# A minibinder against a Prochlorococcus tRNA methyltransferase

The target is a putative tRNA (cytidine(34)-2'-O)-methyltransferase from Prochlorococcus, possibly one domain of it. The site spans several helices and nearby loops, with both hydrophobic and charged side chains.

Target sequence: MDKKIINKLSIALYEPRIPQNTGNIGRTCLAFDFDLHLILPLGFEINNKRLKRAGLDYWKYINLELHESFAHYSKFINPSRIIGFSKEGGIPLSKIEFQSNDSLLFGREDLGLPSHVKNKCDFMATIPMPGKSNSKNDNGVRSLNLSVACGIASFCSFNCLNHVEH

Starting binder, 71 residues: NGETPEEASERRFDEFLPLDDELEGAVIAAWFRWIGKVDAGEEDEEAEEALEEAVRANLQAIKDYDEAEAQ

Predicted structure:
């Protein structure tokens, strides 16, 4: 009788600014049974009274941790790897060999991850996107919304871990 | 404007509500189709165009939402 090993990952958001992204990412974490880490400060407020009144009861099922700083988050998840995501380079997402309890760290919608945080990641990852030549016109075609980026990474990492069950 | 701290919190919480999940799903599906071709060493202009269009639609919906909130 084979036991299915439940492999858990986490998504971490560094100082997220746009509440709709965080909300959608929370739904993604529920779908994959991932933990969610929010690294303060946020650009919005979250409280349980407001969640209940708005009918967003699914948030109570998210294993959510708020961290006052990156250092607090980093210590909290130790010894898990921190994989920082950036459009500016890194190991292509499709080539990453994910491990149980890896933490997938995404930066601010406007500024990404600051250099001092990137330097603390175990490695950086990027989501490959099609691009034609060296065009600098990024009218959104080569940029992904943060929630979509997290969704793609969640699918890839989940599939990677479940592939190795035998 | 005489808005209480609690009322300000409620207004910001409404910004927390998700946008159109169908458009996000379309981007994800198109990305997996496209990356599957890349990993196979295949060129698929149709898959590339579909992904670009899905991304464009998703970002446009976000812009439209932001503009409506500014009205």
């Amino acid at each position: 009788m084979d036991k299915k090993i439940i492999n858990k990952l986490s998504i971490a958001l560094y100082e997220p600014r746009i509440p709709q992204n965080t909300g959608n990412i929370g739904r993604t974490c529920l779908a994959f049974d991932f933990d969610l880490h929010l690294i303060l400060p946020l650009g919005f407020e979250i409280n349980n009274k407001r969640l209940k009144r708005a009918g967003l009861d699914y948030w109570k099922y998210i294993n959510l941790e708020l961290h006052e700083s990156f250092a607090h988050y980093s210590k909290f998840i130790n010894p898990s790897r921190i994989i920082g995501f950036s459009k500016e380079g890194g190991i292509p997402l499709s080539k990453i060999e994910f491990q149980s309890n890896d933490s997938l760290l995404f930066g601010r919608e406007d500024l990404g991850l600051p250099s001092h945080v990137k330097n603390k990641c175990d490695f950086m990852a990027t989501i490959p996107m099609p691009g034609k030549s060296n065009s600098k016109n990024d009218n959104g075609v080569r940029s992904l919304n943060l929630s979509v980026a997290c969704g793609i990474a969640s699918f890839c990492s989940f599939n990677c871990l479940n592939h190795v069950e035998h | 404007n005489g808005e209480t701290p609690e009322e300000a919190s409620e207004r910001r919480f409404d910004e927390f509500l998700p946008l159109d999940d169908e458009l996000e799903g379309a981007v994800i599906a198109a990305w997996f189709r496209w990356i599957g071709k890349v990993d196979a060493g295949e060129e698929d202009e149709e898959a590339e165009e579909a992904l670009e269009e899905a991304v464009r639609a998703n970002l446009q919906a976000i812009k439209d939402y932001d503009e409506a909130e500014a009205q």

All structures and outcomes here are model predictions, so experiments could show something different. Each step makes a pair of binder mutations in the current lead, the best design so far, which is initially the starting binder.

## The face of binder helix 1

Q: How does the binder compare with the current lead when given alanine in place of Ser9 and tyrosine in place of Trp31?

A: It is predicted to underperform. Neither residue 9 holds a steady contact. Tyr31 keeps tryptophan's hydrogen bond to the target's Pro128 backbone and gains target Met129, but loses target Leu93 and Cys156 as the pose shifts. The smaller ring may fill this hydrophobic pocket less well.

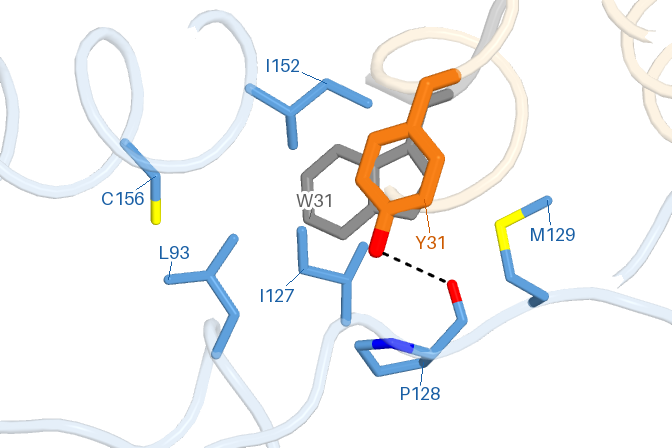
Tyrosine in place of Trp31 near target Leu93, Pro128 and Cys156, with the old side chain gray, the new one orange and target residues blue. Dashes in these pictures mark polar contacts in a single prediction; the text follows the consensus of the predictions, so the two can differ.

Q: Do isoleucine in place of Phe16 and leucine in place of Ile28 leave binding unchanged?

A: No, predicted binding goes down. The binder shifts, and Ile16 gives up phenylalanine's packing against target Pro19, Gly23 and Trp59. Leu28 still meets target Gly151 and Ile152 but misses Phe155. Either loss could be responsible.

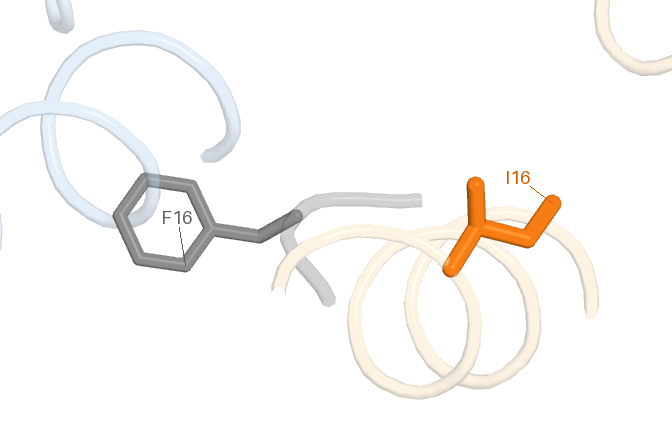
Isoleucine in place of Phe16, with the old binder laid onto the new pose and no target residue near enough to draw.

Q: Do phenylalanine in place of Trp34 and asparagine in place of Tyr65 compromise recognition of the target?

A: No, modelled recognition is about the same, so the current lead stays. Phe34 covers target Pro128, Met129 and Pro130 as tryptophan does, suggesting that a smaller ring suffices. On helix 2, Asn65 lets go of target Gln20.

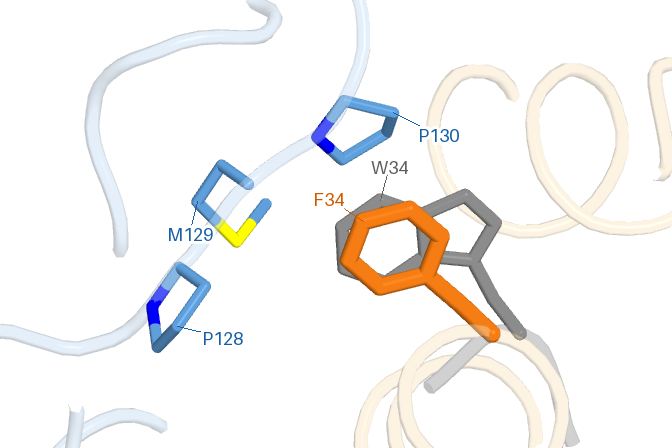
Phenylalanine in place of Trp34 beside target Pro128, Met129 and Pro130.

Q: How would you describe the impact of asparagine in place of Asp21 and leucine in place of Glu24?

A: Negative, by prediction. Residue 21 only grazes the target in either form. Glu24 hydrogen-bonds to target Asn24 and Ser147, which leucine's side chain cannot do. Its packing on target Val148 and Gly151, in a shifted pose, may be too little compensation.

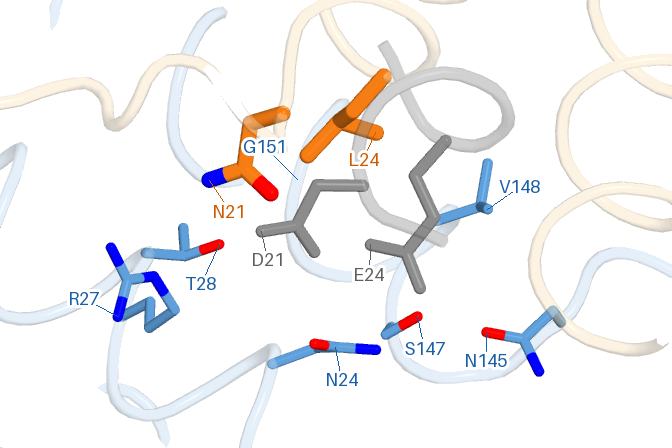
Leucine in place of Glu24 and asparagine in place of Asp21, near target Asn24, Arg27 and Ser147.

## The early turns of helix 1

Q: What do tryptophan in place of Glu15 and alanine in place of Val55 do to affinity?

A: They leave predicted affinity about level, and neither is kept. Unlike glutamate, Trp15 rests on target Pro19 and Phe44, while residue 55 on helix 2 remains marginal. The pose shifts and binder Ile28, Trp31 and Asp39 lose contacts, perhaps cancelling the gain.

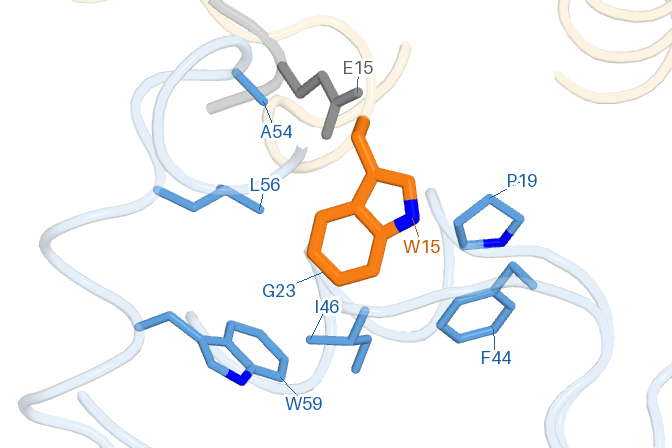
Tryptophan in place of Glu15 near target Pro19 and Phe44, with the old binder laid onto the new pose.

Q: Leucine in place of Asp14 and glutamine in place of Asn58: keep or toss?

A: Toss, as computed binding worsens. Leu14 finds target Leu51, Ala54 and Leu56 where aspartate has no steady partner, and residue 58 stays peripheral. However, the binder moves, breaking its Asp39 salt bridge to target Lys95 and its Tyr65 contact with target Gln20.

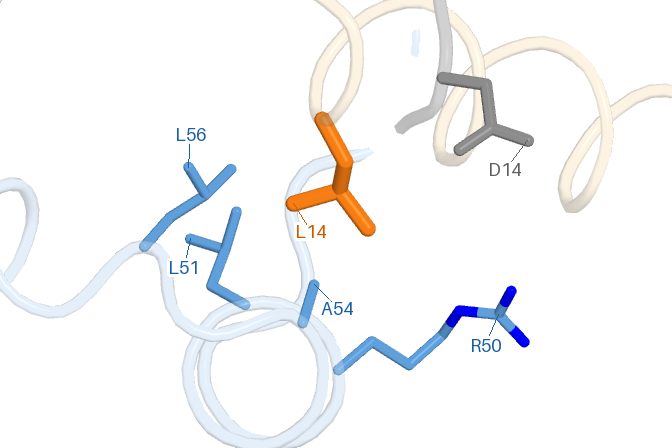
Leucine in place of Asp14 near target Leu51, Ala54 and Leu56, with the old binder laid onto the new pose.

Q: How does the binder fare with leucine in place of Phe13 and methionine in place of Phe16?

A: It is expected to outperform, and becomes the current lead. Met16 abandons the target's Pro19 patch and the pose shifts. Target Arg53 now packs against binder Leu13 and Leu17 and forms a salt bridge with binder Asp14. Arginine's greasy stem and charged tip suit this arrangement, which may explain the gain.

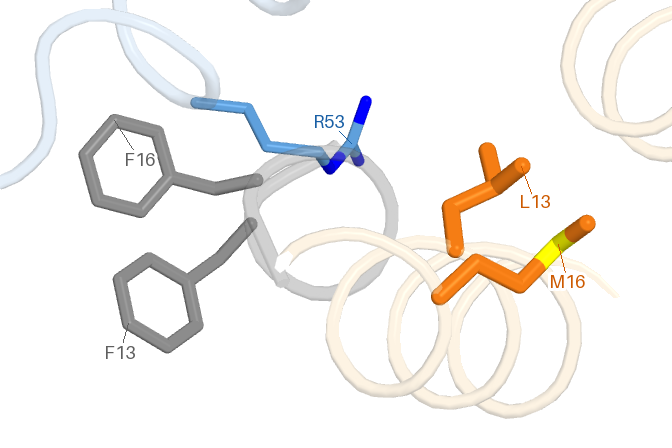
Leucine in place of Phe13 and methionine in place of Phe16 near target Arg53, with the old binder laid onto the new pose.

## The middle of the interface

Q: Do tryptophan in place of Glu24 and arginine in place of Glu48 leave binding unchanged?

A: Yes, roughly unchanged in the model, so the current lead stands. Trp24 loses the hydrogen bond to target Asn24, but bonds to target Ser147 and extends its packing to Gly151. On helix 2, residue 48 touches target Pro130 with either charge.

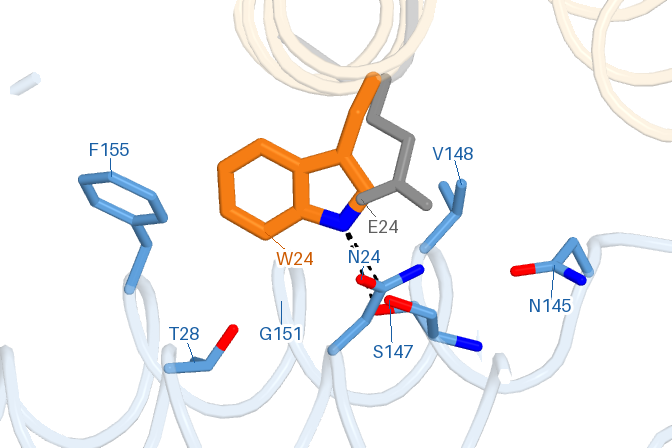
Tryptophan in place of Glu24 near target Asn24, Ser147, Val148 and Gly151.

Q: Do lysine in place of Asp14 and glutamine in place of Glu24 compromise recognition?

A: Yes, predicted recognition is severely compromised. Lys14 replaces the salt bridge to target Arg53 with a like charge, and binder Leu13 and Tyr65 also lose that arginine. Gln24 drops glutamate's hydrogen bonds and merely brushes the target. Both mutations may contribute.

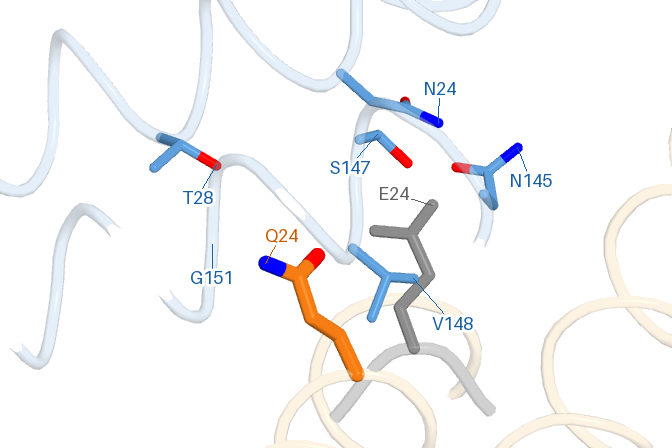
Glutamine in place of Glu24 near target Asn24, Thr28 and Ser147.

Q: What is the impact of arginine in place of Val27 and aspartate in place of Ile62?

A: Strongly negative by prediction, with no reliable placement of the binder. In the current lead, Val27 sits against target Val148 and Ile62 against target Asn145. Burying charges there is plausibly costly, though new contacts cannot be read.

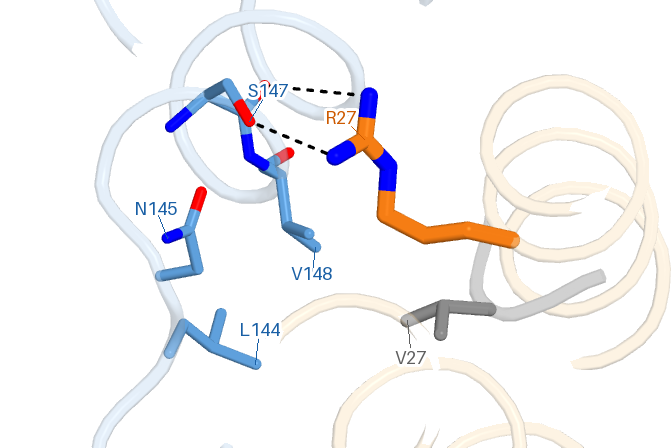
Arginine in place of Val27 near target Leu144, Asn145 and Val148.

Q: What do tyrosine in place of Leu17 and tryptophan in place of Val55 do to affinity?

A: They lower predicted affinity. Tyr17 keeps leucine's contact with target Arg53, spreads to Gln20 and Ala54, and hydrogen-bonds to target Asn24. Trp55 turns a glancing touch into packing on target Met129, Arg142 and Ser143. These richer contacts do not explain the decline.

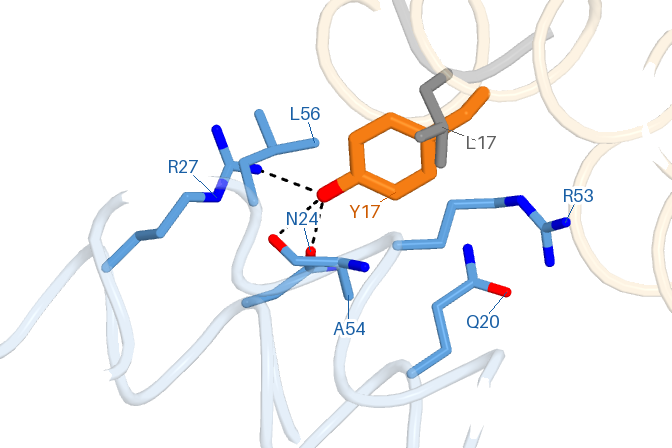
Tyrosine in place of Leu17 near target Gln20, Asn24, Arg53 and Ala54.

Q: Alanine in place of Asp21 and histidine in place of Ile62: keep or toss?

A: Either, since modelled binding hardly moves, and the current lead remains. Ala21 forfeits a salt bridge to target Arg27. His62 retains target Asn145 and adds Gln20, while binder Asp20 gains a hydrogen bond to target Asn24, possibly balancing the loss.

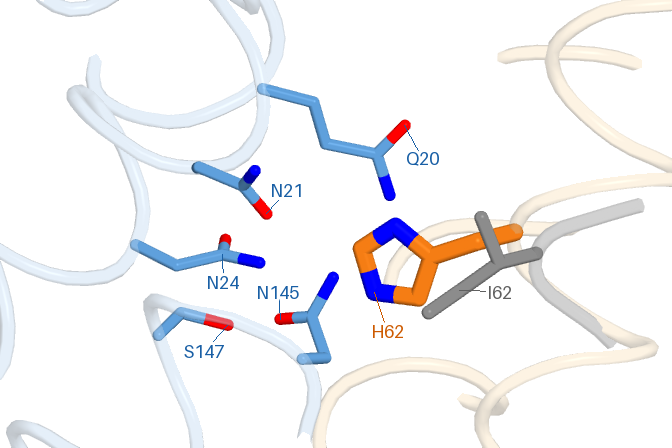
Histidine in place of Ile62 near target Gln20 and Asn145.

## The flanks and the Ser147 surface

Q: How does the binder fare with glutamate in place of Asp14 and valine in place of Glu48?

A: It is predicted to match the current lead, which stays. Glu14 packs against target Arg53 without aspartate's salt bridge, but preserves the negative charge. Val48 still touches target Pro130, so that position appears tolerant.

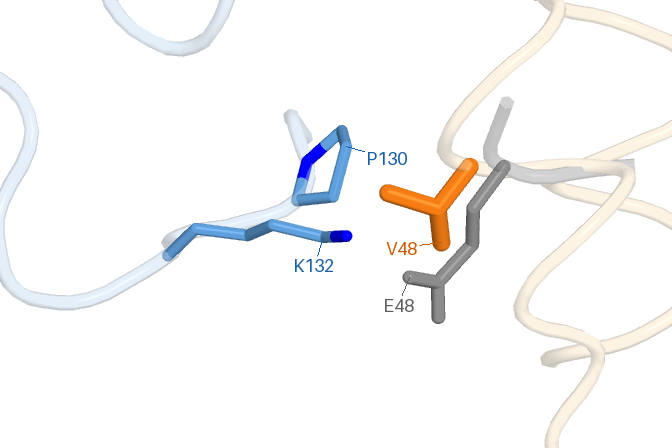
Valine in place of Glu48 near target Pro130 and Lys132.

Q: Do lysine in place of Glu10 and tyrosine in place of Ile35 leave binding unchanged?

A: No, computed binding falls. Tyr35 keeps isoleucine's packing on target Ser94 and Pro128 and adds a hydrogen bond to the serine. Lys10 loses salt bridges to target Lys49 and Arg53, the pose shifts, and binder Leu13, Asp14 and Leu17 release that arginine. Charge repulsion is a plausible cause.

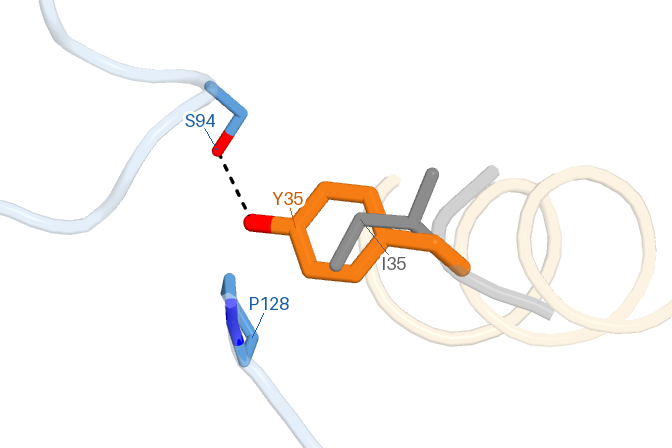
Tyrosine in place of Ile35 beside target Ser94 and Pro128.

Q: Do tryptophan in place of Glu24 and phenylalanine in place of Tyr65 compromise recognition?

A: No, predicted recognition improves, making this the current lead. Trp24 trades glutamate's side-chain partners for a hydrogen bond to the target's Ser147 backbone, and lies across target Val148, Gly151 and Phe155. Phe65 sheds tyrosine's hydrogen bond to target Arg53, which binder Glu10 now packs against. Trp24 brings no gain when paired with Arg48, so it cannot take sole credit.

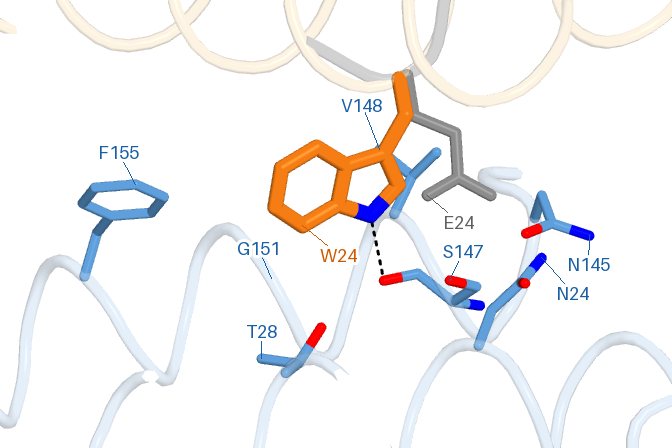
Tryptophan in place of Glu24 near target Ser147, Val148, Gly151 and Phe155.

Q: What is the impact of phenylalanine in place of Leu13 and phenylalanine in place of Met16?

A: Positive in the model, and both mutations are kept. Phe13 holds leucine's contacts with target Arg50 and Arg53 and adds Gln20, while binder Ser9 gains a backbone hydrogen bond to target Arg50. Phe16, replacing an unengaged methionine, only skims target Gln20. These starting residues return in a different pose, where a ring at 13 may suit the flat arginine tips.

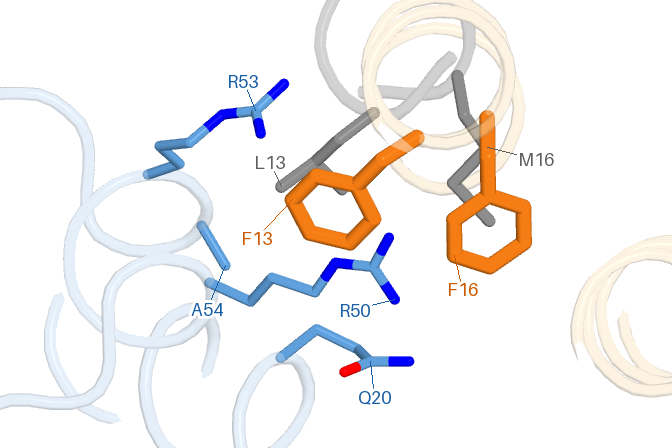
Phenylalanine in place of both Leu13 and Met16, near target Gln20, Arg50 and Arg53.

## The whole interface

This design is the overall best, predicted to bind far better than the start, with a confidently modelled interface. Its only net mutations are tryptophan in place of Glu24 and phenylalanine in place of Tyr65.

Final sequence: NGETPEEASERRFDEFLPLDDELWGAVIAAWFRWIGKVDAGEEDEEAEEALEEAVRANLQAIKDFDEAEAQ

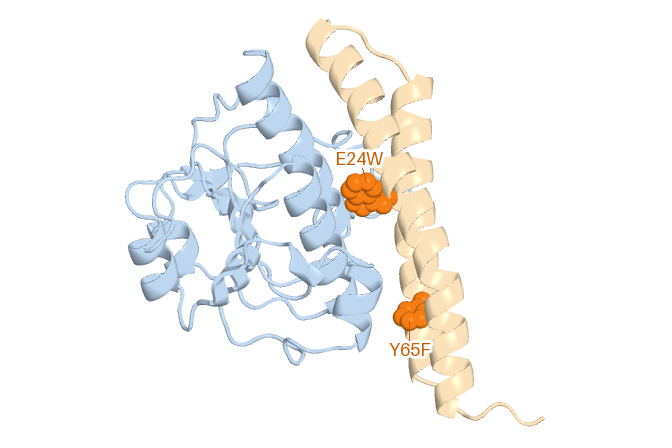
The final complex, with the target pale blue, the binder pale orange and side chains that differ from the start as orange spheres.

The predictions favor a hydrophobic face on binder helix 1. Trp31 fills the pocket by target Leu93 and Cys156, Ile28 and Phe32 meet target Phe155, and an aromatic ring at 34 covers the target's Pro128 loop. At binder position 24, glutamate or tryptophan, each able to hydrogen-bond to target Ser147, appears preferable to leucine or glutamine.

Around target Arg53, they favor acidic binder residues at 10 and 14, with hydrophobic ones at 13 and 17. Binder position 48 looks permissive.

Although paired mutations blur the blame, the predictions argue against lysine at binder 10 or 14, charges at 27 and 62 together, and added bulk at 17 and 55 together.